The target is a Bet v I/Major latex protein domain-containing protein from Poales.

Target sequence: MEGSLCHEFQTDLPASDVWEVYGSLALGELVPQLLPQVLSKVELVEGDGGAGTVLRVTFPPTGTSGPASYKEKFTVIDNEKYIKEATVIEGGFLDLGFQKYIVRLEIVRQEDGTTIIK

Starting minibinder: QIRYTFSLDLNDGGPGNTRLPVTVRFVFAPGDPELLLRFALEAFRPLAVITYAVLRDLSRRYRARQ

Here is the predicted structure of the unmutated complex.
Amino acid sequence: MEGSLCHEFQTDLPASDVWEVYGSLALGELVPQLLPQVLSKVELVEGDGGAGTVLRVTFPPTGTSGPASYKEKFTVIDNEKYIKEATVIEGGFLDLGFQKYIVRLEIVRQEDGTTIIK
Amino acid sequence: QIRYTFSLDLNDGGPGNTRLPVTVRFVFAPGDPELLLRFALEAFRPLAVITYAVLRDLSRRYRARQ
């Protein structure tokens, strides 16, 4: 069985400022600081933030039946198009029975007055 | 195939000009599809919370520099 879930946010921030966070190691450093109740820790296992980077993500010990941690790999980092894909490669979701679990994001700059996207 | 989409607007005083679609794609073997869908939704919800919090934090920092 195959599926997808999507949410979309719209912001008045410049796309390049958003990409400085999402397209680098900065996101993994920031999230445990902002939301320690969601992610306990994000550790760099391999790489420098570009494609091929591997992170270990650890969830807080909240007594939920979900995974305790997982590894993800940045399988796509496109600094020109602002596209990132992070693929779960070990633990977590794969242990639950998922054969594939990929998070993709894209940062889209709207042109002034030429495109209406919601 | 199962597809679910929603949107959130975090503009502060004007029309936004940056969209951030975030998509999770998943595949699982037949078994208990309702249980695995529940886990997919539970893993997806924190992603939306993370995106919201990060964009709110960046927006506050950006406004402070204006």

All structures and effects on binding here are computational predictions, not measurements.

## Variant 1: V22S, Y52L, L58A

Next to the starting design, the V22S, Y52L, L58A variant is predicted to bind far worse. Originally, V22 rests against target H7, Y52 against target F9, and L58 against target L13 and V21. All three mutations remove nonpolar surface, a plausible cause, but the new complex is too uncertain to interpret. The starting design stays.

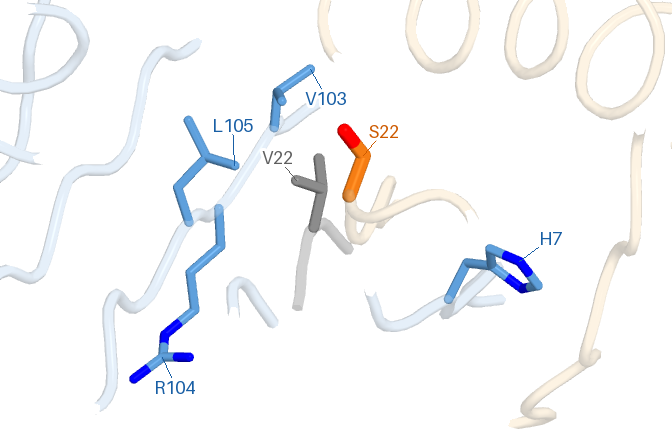
V22S, with the old side chain gray, the new one orange, and target H7, V103, R104 and L105 blue. Dashes in these pictures mark polar contacts in a single prediction; the text follows the consensus of the predictions, so the two can differ.

## Variant 2: V24T, A29P, T51D

Adding V24T, A29P and T51D should make binding little different. T24 keeps touching target Y101 and adds V103, P29 settles against target Q99, and D51 adds a hydrogen bond to target Y22. Losses elsewhere, including the binder helix's grip on target L96 and F98 loosening, may offset these gains. The variant is set aside.

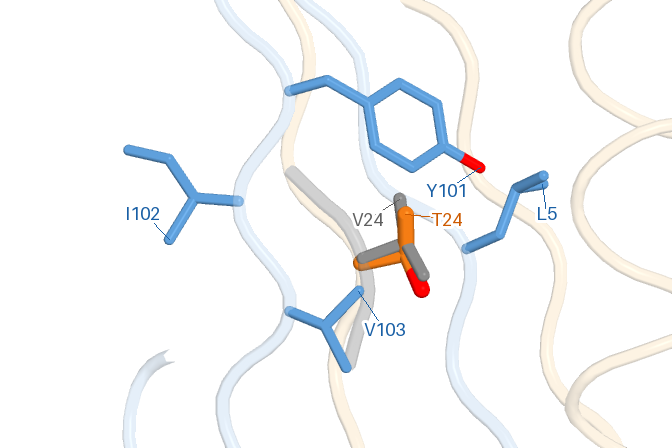
V24T beside target L5, Y101, I102 and V103.

## Variant 3: P21I, V27S, T51D

According to the structural model, P21I, V27S and T51D together increase binding. On the binder's second strand, I21 keeps the backbone bond to target E106, and S27 preserves valine's contacts with target E2 and K100. On the helix, D51 hydrogen-bonds to target H7 and Y22, where threonine bonded only to H7.

Isoleucine suits a strand better than proline, which may help. T51D also appears in the neutral variant 2, so its extra bond is no guarantee of a gain. All three mutations carry forward.

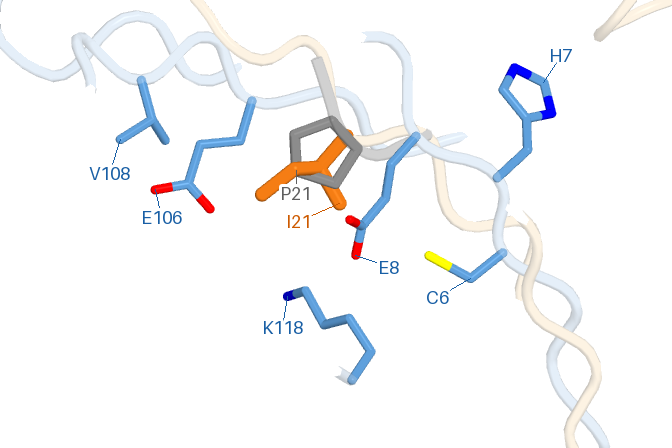
P21I beside target E8, E106 and V108.

## Variant 4: N11S, L41A, Y62A

Following N11S, L41A and Y62A, the binder is expected to bind about as tightly as the best design so far. S11 loses a hydrogen bond to the target's D12 backbone, A41 lets go of target L5, and A62 gives up most of tyrosine's contact with target L13 and P14. Those contacts seem dispensable, but the mutations are not kept.

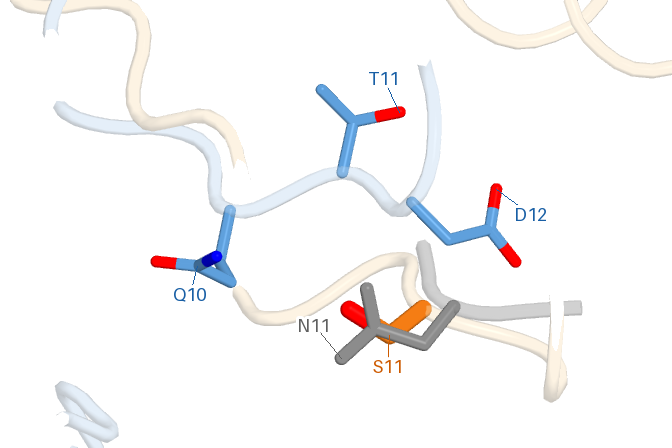
N11S near target Q10, T11 and D12.

## Variant 5: A43F, I50D, D57P

A43F, I50D and D57P, placed in the best design so far, shift predicted binding unfavorably. F43 reaches beyond target F93 to G66, P67 and L96. However, D50 puts a charge against target V31 and L35 while losing V38 and L39, and P57 loses target L34. A carboxylate in a greasy patch and a proline in a helix are both likely liabilities, and the variant is dropped.

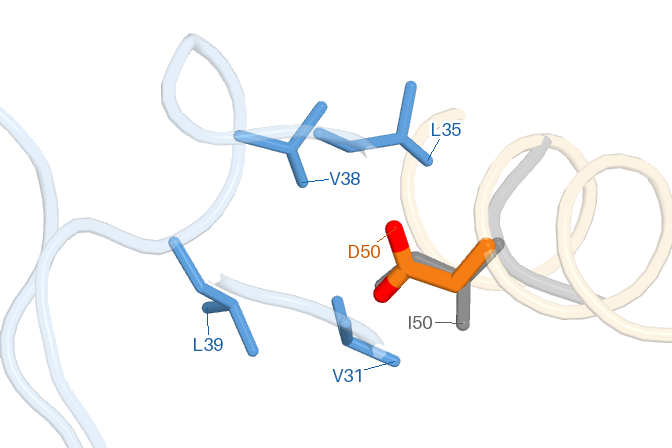
I50D among target V31, L35, V38 and L39.

## Variant 6: I21V, S27T

Compared with the best design so far, the I21V, S27T variant should bind about equally well. V21 touches target E8 as isoleucine does, and T27 retains serine's contacts while adding a hydrogen bond to the target's K100 backbone. Both are conservative, strand-friendly swaps, which probably explains the tie. Neither is adopted.

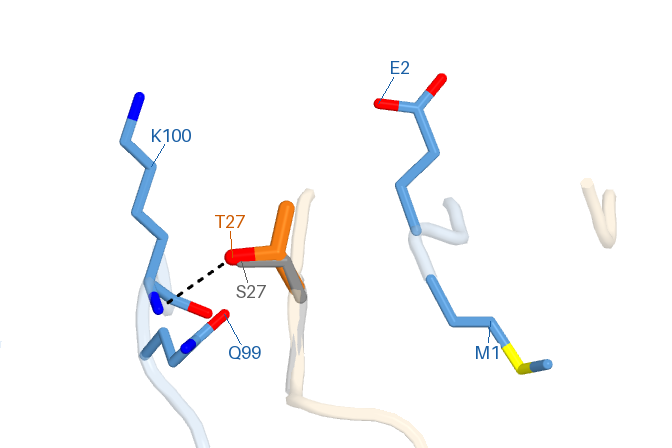
S27T beside target M1, E2, Q99 and K100.

## Variant 7: D9V, L20I, Y62F

Adding D9V, L20I and Y62F should leave binding much the same. V9 still meets target Q10, and F62 still covers target L13 and P14. Position 20 trades target Y22, L105 and I107 for F9, T11 and V18, perhaps an even exchange of packing. None carries forward.

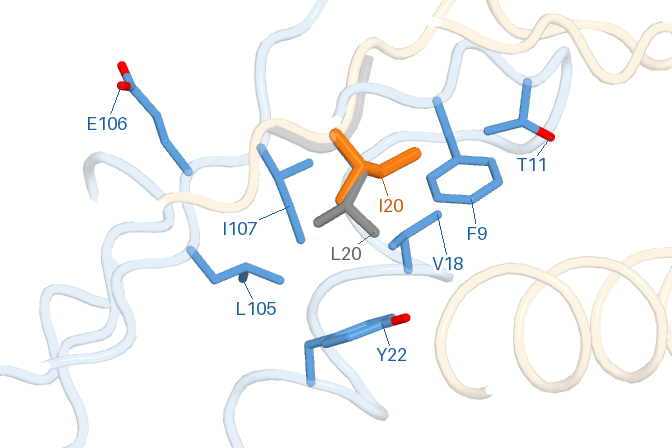
L20I among target F9, T11, V18, Y22, L105 and I107.

## Variant 8: D12V, N17D, V24T

In the model, D12V, N17D and V24T increase binding. Binder position 12 swaps a backbone bond with target D12 for bonds with target Q10 and T11, and its valine lies against target F9. Binder D17 keeps its backbone pairing with target Q110 but loses asparagine's side-chain hydrogen bonds. T24 meets target L5 and Y101 as before.

The new nonpolar contact is an attractive explanation, though no variant isolates it. All three mutations are kept.

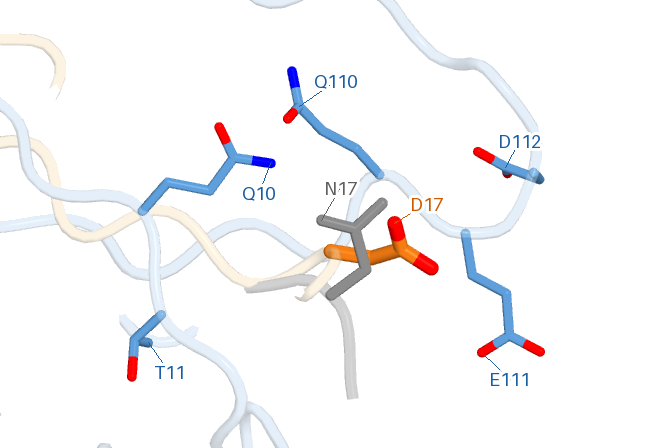
N17D near target Q10, T11 and Q110.

## Variant 9: I21Y, S27D, V54F

Following I21Y, S27D and V54F, the binder is predicted to bind far less tightly. Y21 adds target V108 and I116, and F54 adds target V21 and L34, while binder L58 and D57 lose those same two partners. D27 loses contact with the acidic target E2. Crowding along the helix or charge repulsion could be responsible, and the variant is discarded.

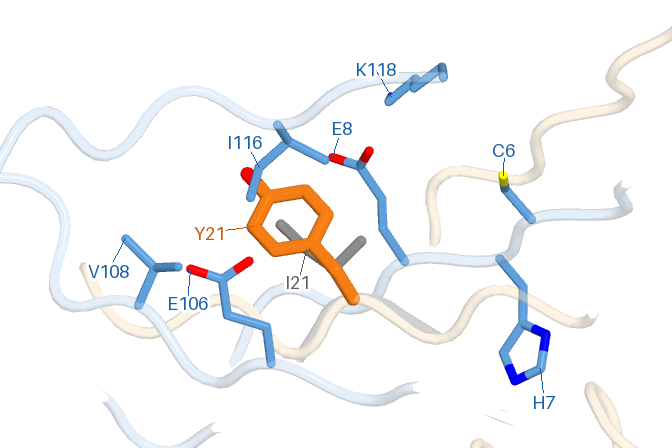
I21Y beside target E8, E106, V108 and I116.

## Variant 10: G16R, S27W, L47F

Placing G16R, S27W and L47F in the best design so far shifts computed binding unfavorably. R16 bonds to target Q10 through its side chain instead of its backbone, and W27 adds target I102. F47 leaves target H7 and V103 for F93, suggesting that the ring fits poorly where leucine sits. These mutations are left behind.

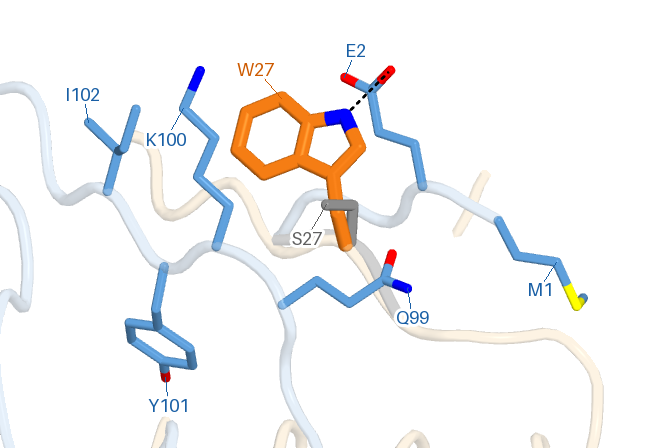
S27W beside target E2, K100 and I102.

## Variant 11: R19N, F26Q

Next to the best design so far, the R19N, F26Q variant is expected to bind far worse. N19 loses the salt bridge to target E8. Q26 stays against target F98 and Y101 but gives up the ring's packing with target G3, S4 and L5. A polar amide probably suits this largely hydrophobic site badly. Neither mutation is retained.

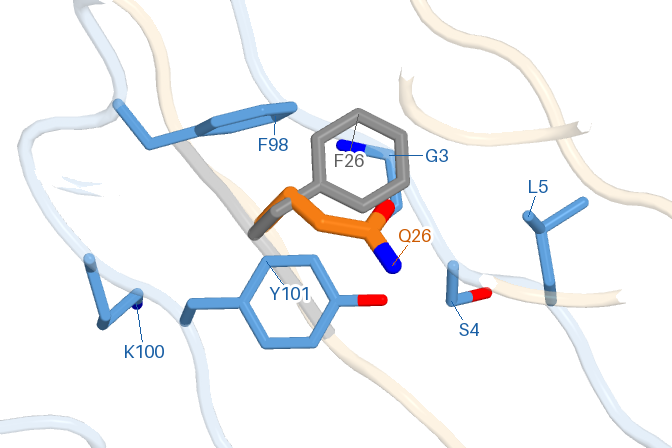
F26Q among target G3, S4, L5, F98 and Y101.

## Variant 12: F26L, D51F

Adding F26L and D51F should make binding far weaker. L26 keeps most of phenylalanine's partners, losing target S4. F51 still touches target F9 and Y22 but cannot make aspartate's side-chain hydrogen bonds to target H7 and Y22. Too much bulk at 51, too little at 26, or both may be to blame. The pair is dropped.

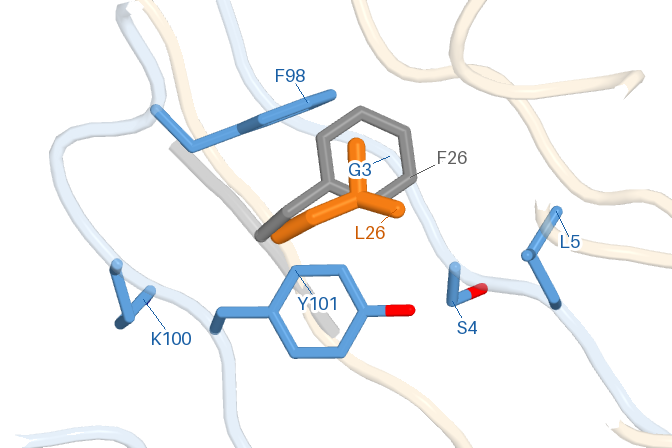
F26L among target G3, S4, L5, F98 and Y101.

## Variant 13: R25L, L58N

According to the model, R25L and L58N sharply decrease binding. L25 loses a salt bridge to target E85, while N58 leaves target L13 and only grazes V21. The binder's first strand also shifts its pairing. Variant 1 likewise replaces L58 and fares badly, hinting that this leucine matters, although neither variant tests it alone. Both mutations are discarded.

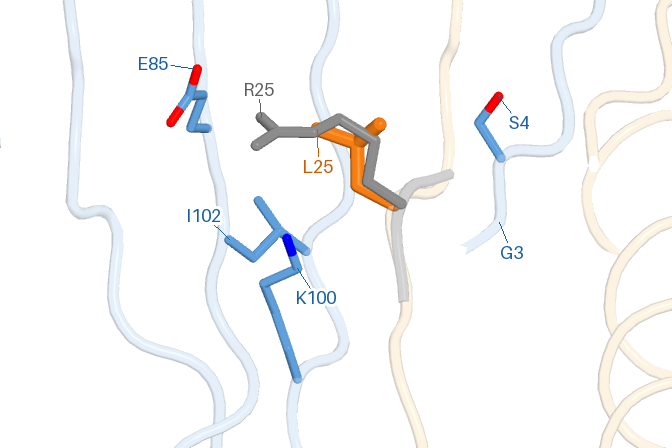
R25L near target E85, K100 and I102.

## Variant 14: L10Y, R19L

With L10Y and R19L, the binder should hold on about as tightly as the best design so far. Y10 loses contact with target F9 and backbone pairing with target Q10. L19 trades the salt bridge to target E8 for contact with Q10. That bridge therefore looks optional, which points toward F26Q as the larger problem in variant 11. Nothing is carried forward.

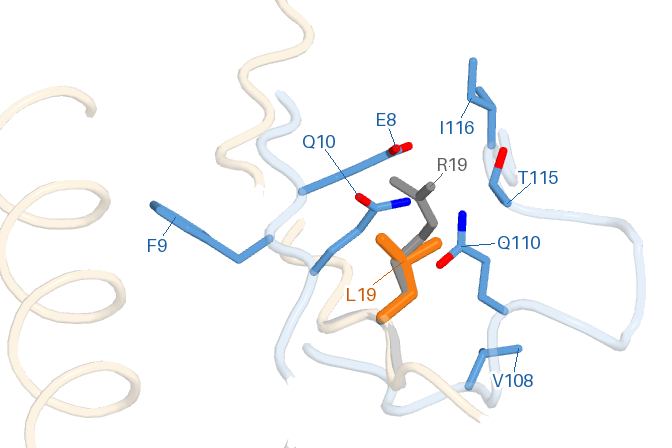
R19L beside target E8, Q10 and V108.

## Variant 15: L8F, P15S, L36Y

L8F, P15S and L36Y leave predicted binding about where it was. Binder positions 8 and 15 only skim the target before and after, which may explain their tolerance. Y36 stays on target F98 and exchanges L96 for G97. The best design so far stands.

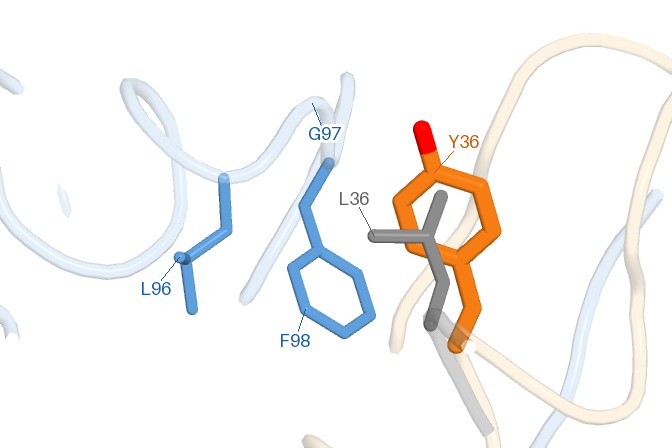
L36Y beside target L96, G97 and F98.

## Variant 16: F6A, P46R

Against the best design so far, the F6A, P46R variant is predicted to bind better. F6 makes only glancing contact, whereas A6 forms a backbone hydrogen bond with target C6. Nearby, binder L8 gains a backbone bond to target C6 and contact with H7.

Removing the ring may let the strands pair more closely. R46, like proline, hardly reaches target V38, so any benefit there might come from a more regular helix. Both mutations are kept.

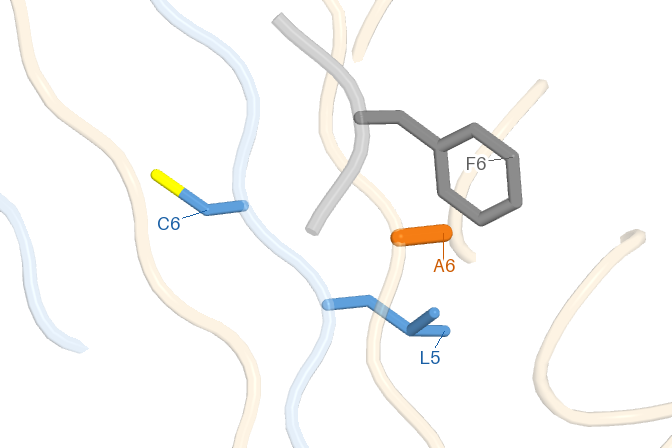
F6A beside target L5 and C6.

## Variant 17: T23A, A29P

Adding T23A and A29P should make no real difference to binding. A23 keeps the backbone bond to target R104, which needs no particular side chain. P29 again moves onto target Q99 without evident benefit. Neither is adopted.

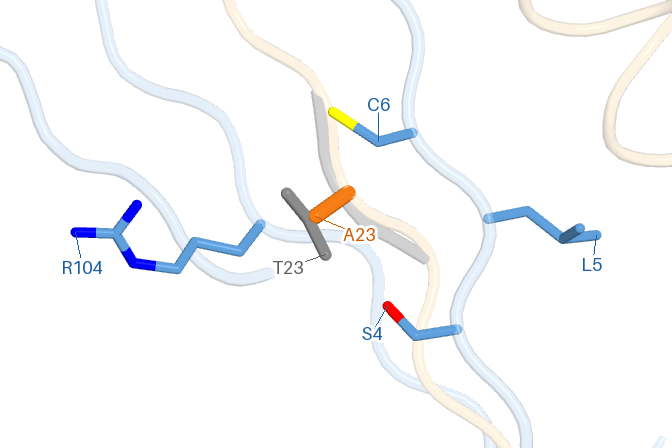
T23A near target S4, L5, C6 and R104.

## Variant 18: L36F, L41F, V49L

In the model, L36F, L41F and V49L leave binding essentially unaffected. F36 keeps target G97 and F98 but loses L96, F41 still meets target L5, and position 49 stays at the fringe near target L35. These sites appear to accept larger hydrophobic residues without rewarding them, and the variant is not kept.

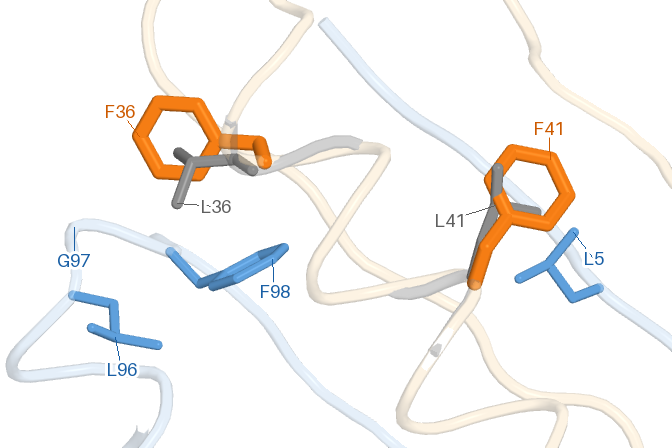
L36F and L41F beside target L5, L96, G97 and F98.

## What the predictions favor

The best design overall is variant 16, predicted to bind far better than the start. It carries F6A, D12V, N17D, P21I, V24T, V27S, P46R and T51D.

Final sequence: QIRYTASLDLNVGGPGDTRLIVTTRFSFAPGDPELLLRFALEAFRRLAVIDYAVLRDLSRRYRARQ

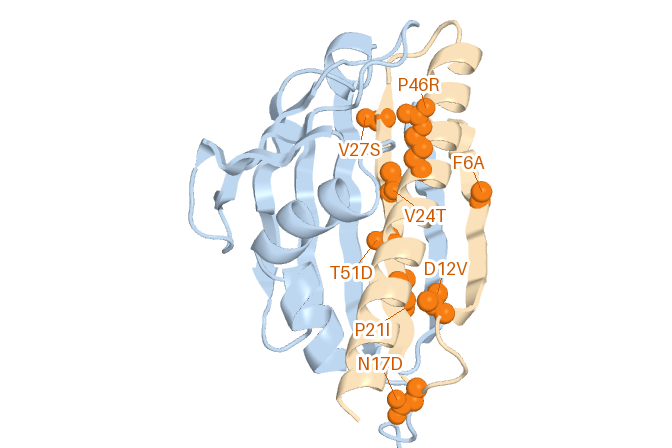
The final complex, with the target pale blue, the binder pale orange and mutated side chains as orange spheres.

The predictions favor a binder that pairs two strands with the target's backbone: the first along target S4 to T11, and the second between target M1 to T11 and Q99 to V108. The favored designs have a small residue at binder position 6, branched nonpolar residues at 12 and 21, a small polar one at 27, and phenylalanine at 26 against target L5, F98 and Y101.

On the binder helix, they favor aliphatic side chains at 47, 50, 54 and 58, with aspartate at 51 hydrogen-bonding to target H7 and Y22. Binder positions 23, 36, 41 and 62 look forgiving.

They argue against polar residues at binder positions 26, 50 and 58, aromatic bulk at 47, 51 and 54, and proline within the helix. Because every variant combines mutations, each of these single-position preferences remains an inference.